Interface swaps in a minibinder against an Ammonifex DUF1858 protein

The binder covered a largely nonpolar surface of the DUF1858 domain-containing protein from Ammonifex, formed by helical residues and a neighbouring loop. All structures and binding effects described here were computed, and none was measured experimentally.

Target sequence: MVVIGPQETVFDVVANFPQTIKVFREYEAKTGVCICCTALFETLEAVARRLDLPLEEMLAKLNAAIKEGSSG

Starting binder, 82 residues: SRARRRRVRRAMARRPSERAVRRMIRSTRRRLRSLGEPISEEVPESPEGQAEELIYLMDKLERLGKSELAEMVLANLENLPQ

Computed backbone of the complex, before any changes:
């Protein structure tokens, strides 16, 4: 079972699980900030703090996207 | 690609933070090594060498089917502060 934690960088998350890119695009739509373009090497915790995003919700969405891509 | 190489060289000519560029190189190398690529541990010291290393690493990512990741790395390089 894969669990993405707050200390993971955006880079490692999207590199390991490309299906998570859509989650970052959703936050881009809300914030106007392309996380993958500007914060690729920041931790999820740091990004959430800087953009005032709910970290636990973000983690849940990322982990859900990973589970969807691994159906089977 | 030729266009990506031009963008890297242009971005590096702006003298972005060396610490940030080194972090980018190391992280990309770590990911490529986890995919089984034989990648050297030595990080170039000069901006010119760092530009060539980033081009090399992005070409490697592209060859492995990771073109979107390579584009993200490039976009981050272009957005680094000086």
């Amino acid at each position: 079972m894969v669990v993405i934690g707050p200390q993971e960088t955006v880079f490692d998350v999207v590199a390991n699980f490309p299906q998570t890119i859509k989650v970052f695009r959703e936050y881009e739509a809300k914030t106007g900030v392309c996380i993958c373009c500007t914060a690729l090497f920041e931790t999820l915790e740091a990004v959430a703090r800087r953009l005032d995003l709910p970290l636990e919700e973000m983690l849940a969405k990322l982990n859900a996207a990973i589970k969807e891509g691994s159906s089977g | 690609s030729r266009a990506r190489r031009r963008r890297v060289r242009r971005a590096m000519a702006r003298r972005p933070s060396e610490r940030a560029v080194r972090r980018m190189i190391r992280s990309t190398r770590r990911r490529l090594r986890s995919l089984g690529e034989p990648i050297s541990e030595e990080v170039p010291e000069s901006p010119e060498g760092q530009a060539e290393e980033l081009i090399y690493l992005m070409d490697k990512l592209e060859r492995l089917g990771k073109s979107e990741l390579a584009e993200m790395v490039l976009a981050n390089l272009e957005n680094l502060p000086q």

The target's helices contributed F11, D12, A15, N16 and I21, and its loop contributed C36 through F41. The binder met them with helices 2 and 4. Each variant carried swaps in the binder and was compared with the incumbent, the best design so far.

The first variant combined M24E, in helix 2 against target F41, with L69F, in helix 4 against target F11 and A15. The pair produced a large decline in predicted binding, and no reliable pose emerged. A charge beside F41 or crowding near F11 could have been responsible.

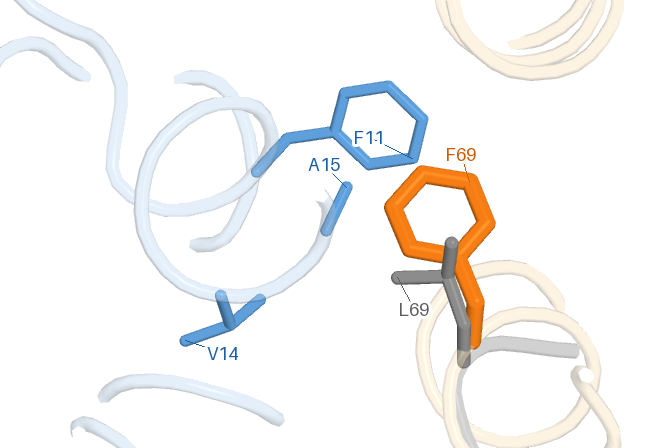
L69F is overlaid on the earlier pose, with the old side chain gray, the new one orange, and target F11, V14 and A15 blue. In every panel, a dashed line is a polar contact in that particular model; some don't hold up in repeat predictions, and the text doesn't count them.

N76T replaced a helix 4 asparagine that hydrogen-bonded to the target backbone at C36, C37, A39 and L40. The swap strengthened predicted binding and was carried forward. T76 kept the bond to C36 and rested against target L40 and F41, suggesting that a compact, partly nonpolar side chain suited this loop better than a more polar one.

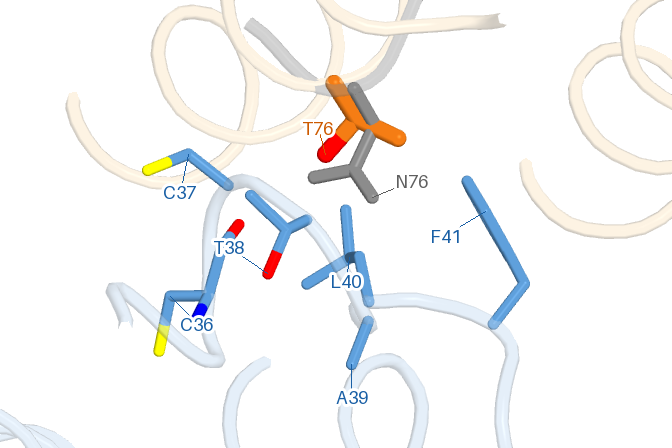
N76T is shown beside target residues C36 through F41.

N79S shortened a helix 4 residue that hydrogen-bonded to the backbone of target C37. In brief, the prediction was much worse. The binder could not be placed reliably, perhaps because serine fell short of that backbone.

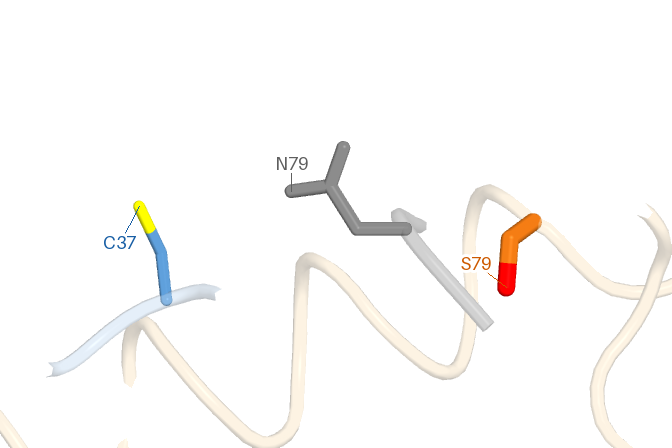
N79S is overlaid on the earlier pose near target C37.

M24Q changed the methionine on target F41, while A75Y enlarged a helix 4 alanine that grazed target C37. Together they brought a steep decline in modelled binding. The pose became uncertain, possibly because tyrosine crowded the loop or glutamine packed poorly.

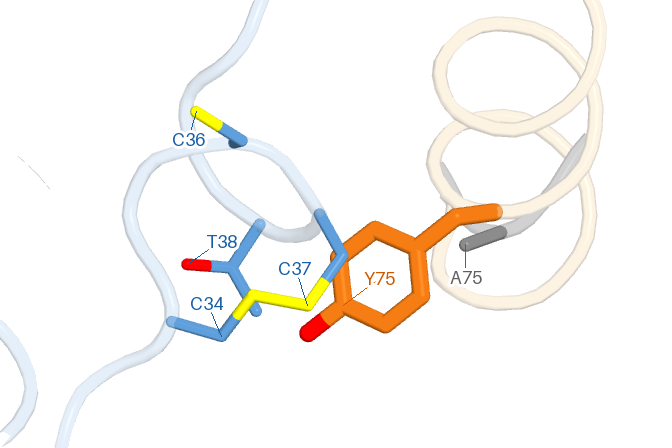
A75Y is overlaid on the earlier pose near target C36, C37 and T38.

T76M replaced the threonine contacting target C36, L40 and F41. Its effect was to weaken predicted binding greatly, leaving no dependable pose. Methionine is longer and lacks a hydroxyl, so nonpolar character alone appeared insufficient here.

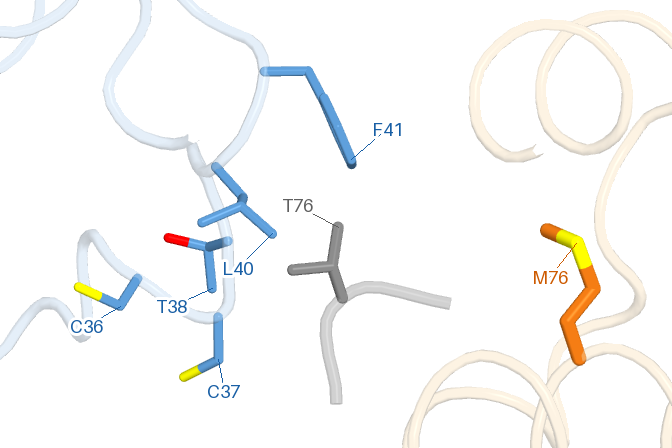
T76M is overlaid on the earlier pose near target C36, L40 and F41.

L69Y put tyrosine in place of the leucine on target F11 and A15. The computed verdict was far worse. No well-defined complex resulted, suggesting that the site could not accommodate the larger, polar-tipped ring.

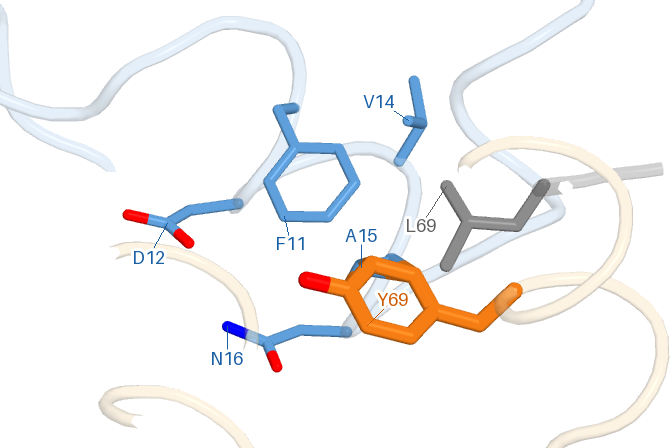
L69Y is shown with target F11, A15 and N16.

R29Q and R31F changed helix 2. Binder R29 had no lasting target contact, whereas R31 lay against target F11, A15 and N16, hydrogen-bonding to N16 and the A15 backbone. The pair gave a large improvement in predicted binding, and both swaps entered the incumbent. F31 packed against F11 and A15 without those bonds, while Q29 stayed uninvolved. Aromatic packing was the likelier cause, although neither swap was tested alone.

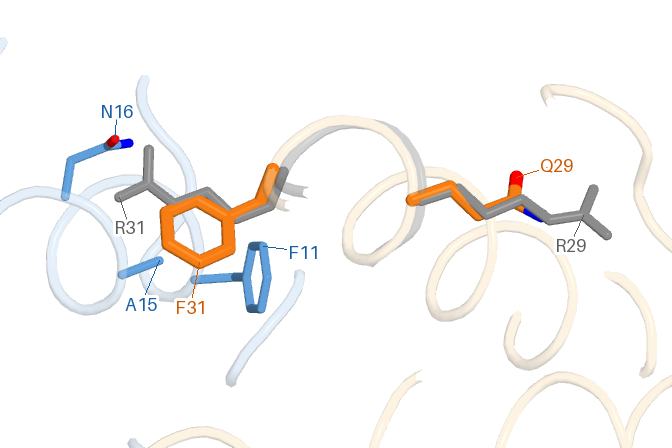
R31F and R29Q are shown with target F11, A15 and N16.

S27T altered a helix 2 serine on target F11 and F41, and F31L removed the ring on target F11 and A15. These swaps sharply weakened modelled binding. The pose shifted: T27 hydrogen-bonded to target D12, L31 only brushed A15, and helix 4 lost contacts with target F11, C36 and C37. New contacts with target T9 and F41 apparently did not compensate.

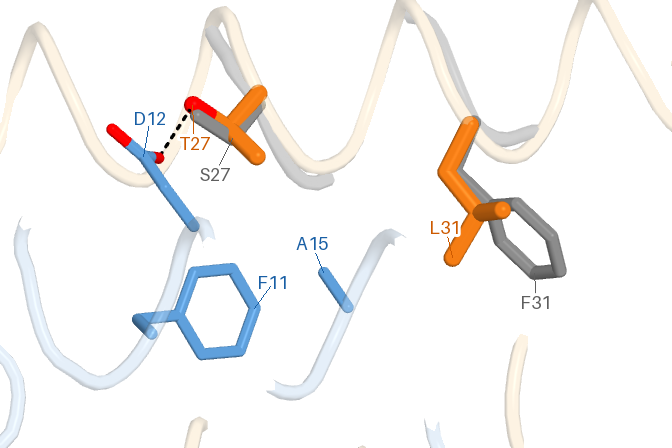
S27T and F31L are shown near target F11, D12 and A15, with the old binder overlaid on the new pose.

R30Y replaced a helix 2 arginine that grazed target D12, and F31M replaced the phenylalanine on target F11 and A15. In a word, the prediction was worse. Y30 made no stable contact, and M31 kept both partners, though a flexible chain may have covered them less well than a ring.

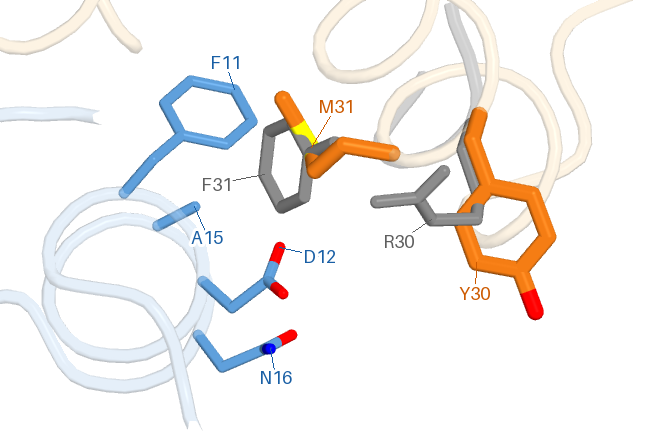
F31M and R30Y are shown with target F11, D12 and A15.

L69Q made the residue on target F11 and A15 polar, while A75V added bulk against target C37. The result was a large drop in predicted binding, with no reliable pose. Lost nonpolar packing and crowding at the loop were both plausible causes.

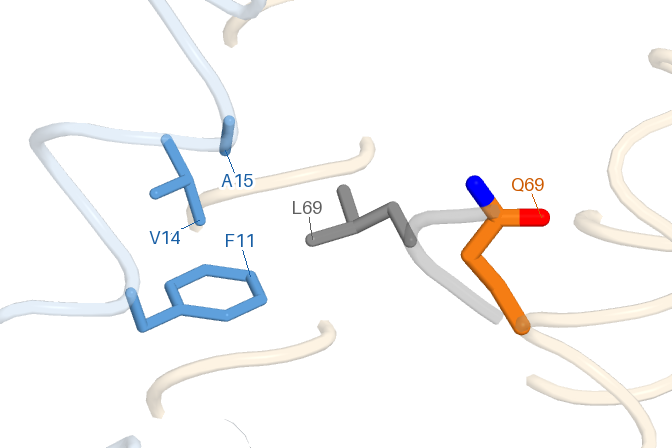
L69Q is overlaid on the earlier pose near target F11, V14 and A15.

L69S exchanged the same leucine on target F11 and A15 for a small polar residue. This greatly weakened computed binding and left the binder's placement unresolved. Serine probably left unfilled the nonpolar space that leucine had occupied.

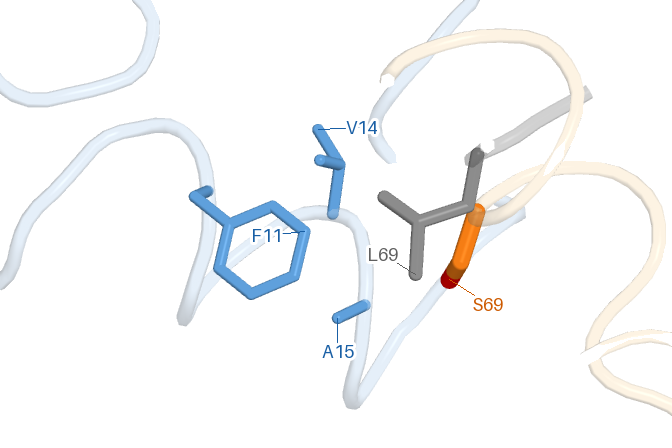
L69S is shown with target F11, V14 and A15.

S27Y enlarged the serine on target F11 and F41. The predicted effect was roughly neutral, and the incumbent stayed. Y27 additionally reached target T9 and D12, and binder R30 formed a salt bridge with D12. The contacts did not explain the lack of gain.

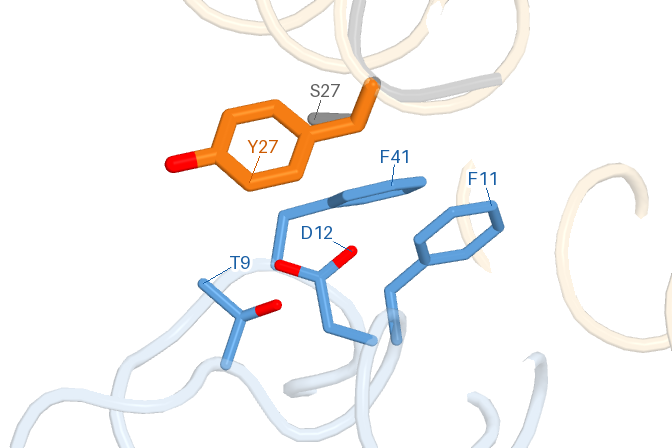
S27Y is shown with target T9, F11, D12 and F41.

M24R placed a charge at the methionine on target F41, alongside F31L at the contact with target F11 and A15. Introducing both gave a steep fall in predicted binding. Both positions kept their partners, but binder V73 lost target F11, and binder T76 traded target C36 and F41 for C37. Changes in helix 2 thus seemed to disturb helix 4.

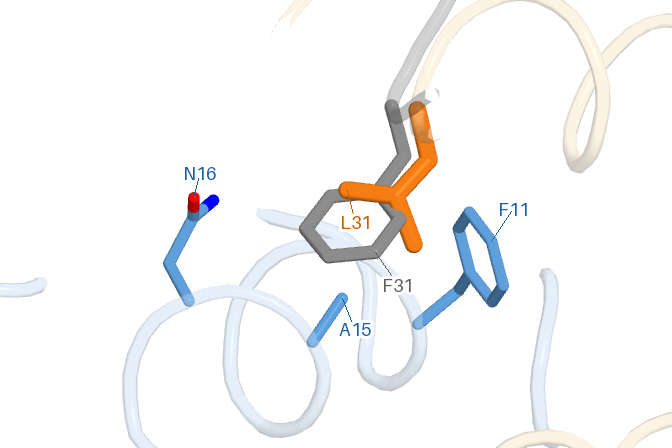
F31L is shown with target F11, A15 and N16.

L69Y, at the leucine on target F11 and A15, was paired with N79L, at the asparagine bonded to target C37. They severely weakened modelled binding, and no trustworthy pose remained. L69Y had done likewise alone, so the cost of removing the amide at binder position 79 could not be judged.

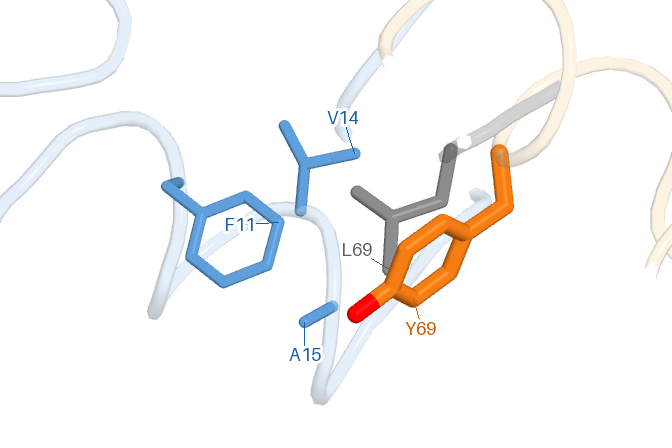
L69Y is shown with target F11, V14 and A15.

F31L, facing target F11 and A15, was next combined with N79D, at the hydrogen bond to target C37. Overall, the prediction was worse. L31 kept its partners, but D79 only skimmed target C37 and T38, probably because aspartate's side chain cannot donate a hydrogen bond. New bonds from binder K66 and T76 to the target backbone did not appear to offset the changes.

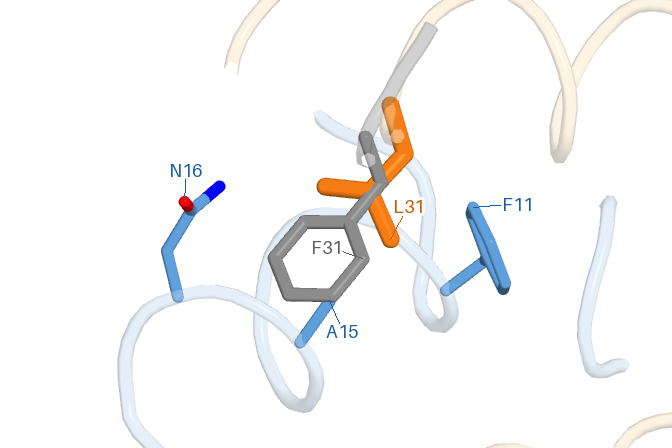
F31L is shown beside target F11, A15 and N16.

R30P replaced the arginine lightly touching target D12, and L69Q the leucine on target F11 and A15. A large decline in computed binding followed. Q69 retained both neighbours and P30 had no steady contact, while binder S27, A75 and T76 lost packing against target F11, C37 and L40, respectively. Proline may have distorted helix 2, and glutamine probably suited the nonpolar patch poorly.

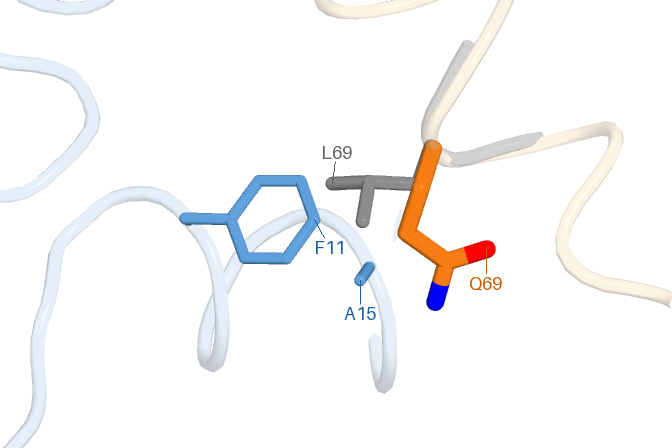
L69Q is shown near target F11 and A15, with the old binder overlaid on the new pose.

E68R reversed the charge of a helix 4 residue lying on target I21, and L69N replaced the leucine on target F11 and A15. The swaps greatly weakened predicted binding and yielded no clear pose. This matched the other polar replacements of binder L69, although E68R may also have contributed.

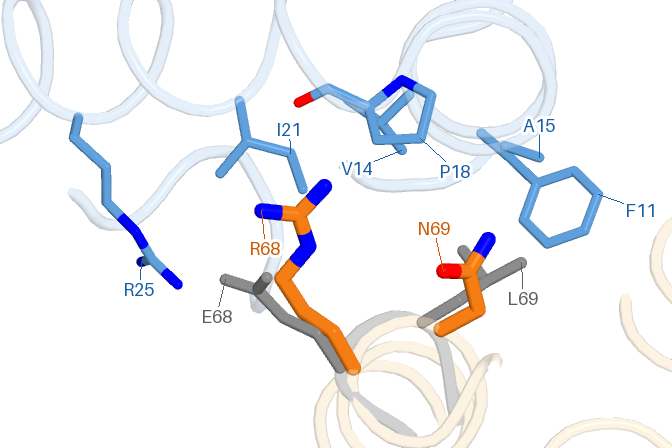
L69N and E68R are overlaid on the earlier pose near target F11, A15, I21 and R25.

The best design carried R29Q, R31F and N76T, and its predicted binding was far better than that of the starting binder, with a confidently modelled interface.

Final binder: SRARRRRVRRAMARRPSERAVRRMIRSTQRFLRSLGEPISEEVPESPEGQAEELIYLMDKLERLGKSELAEMVLATLENLPQ

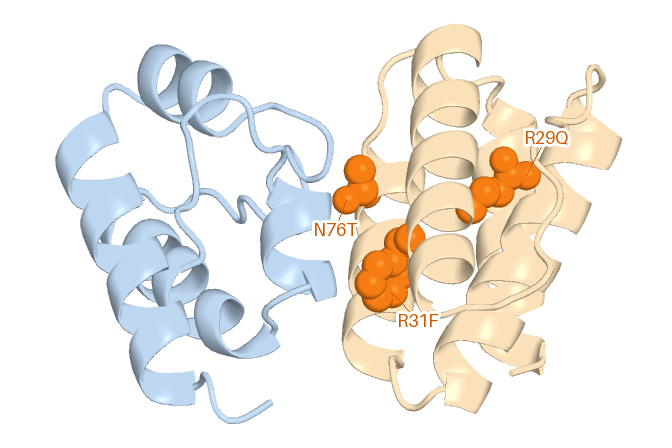
The final complex is shown with the target pale blue, the binder pale orange, and the side chains that differ from the start as orange spheres.

The predictions favored a binder that covered target F11 and A15 with nonpolar side chains, specifically phenylalanine at binder position 31 and leucine at 69, with V73 also against F11. At the target loop, they favored threonine at binder position 76, combining a backbone hydrogen bond with packing on L40 and F41, and asparagine at 79, reaching the C37 backbone. Binder M24, S27, E68, M72 and A75 completed the interface, and position 27 accepted tyrosine without benefit.

The predictions argued against aromatic or polar replacements at binder position 69, methionine at 76 and serine at 79. Polar or charged residues at 24, added bulk at 75, proline at 30 and aliphatic replacements for F31 also appeared unfavorable, though these were seen only in combination with other swaps.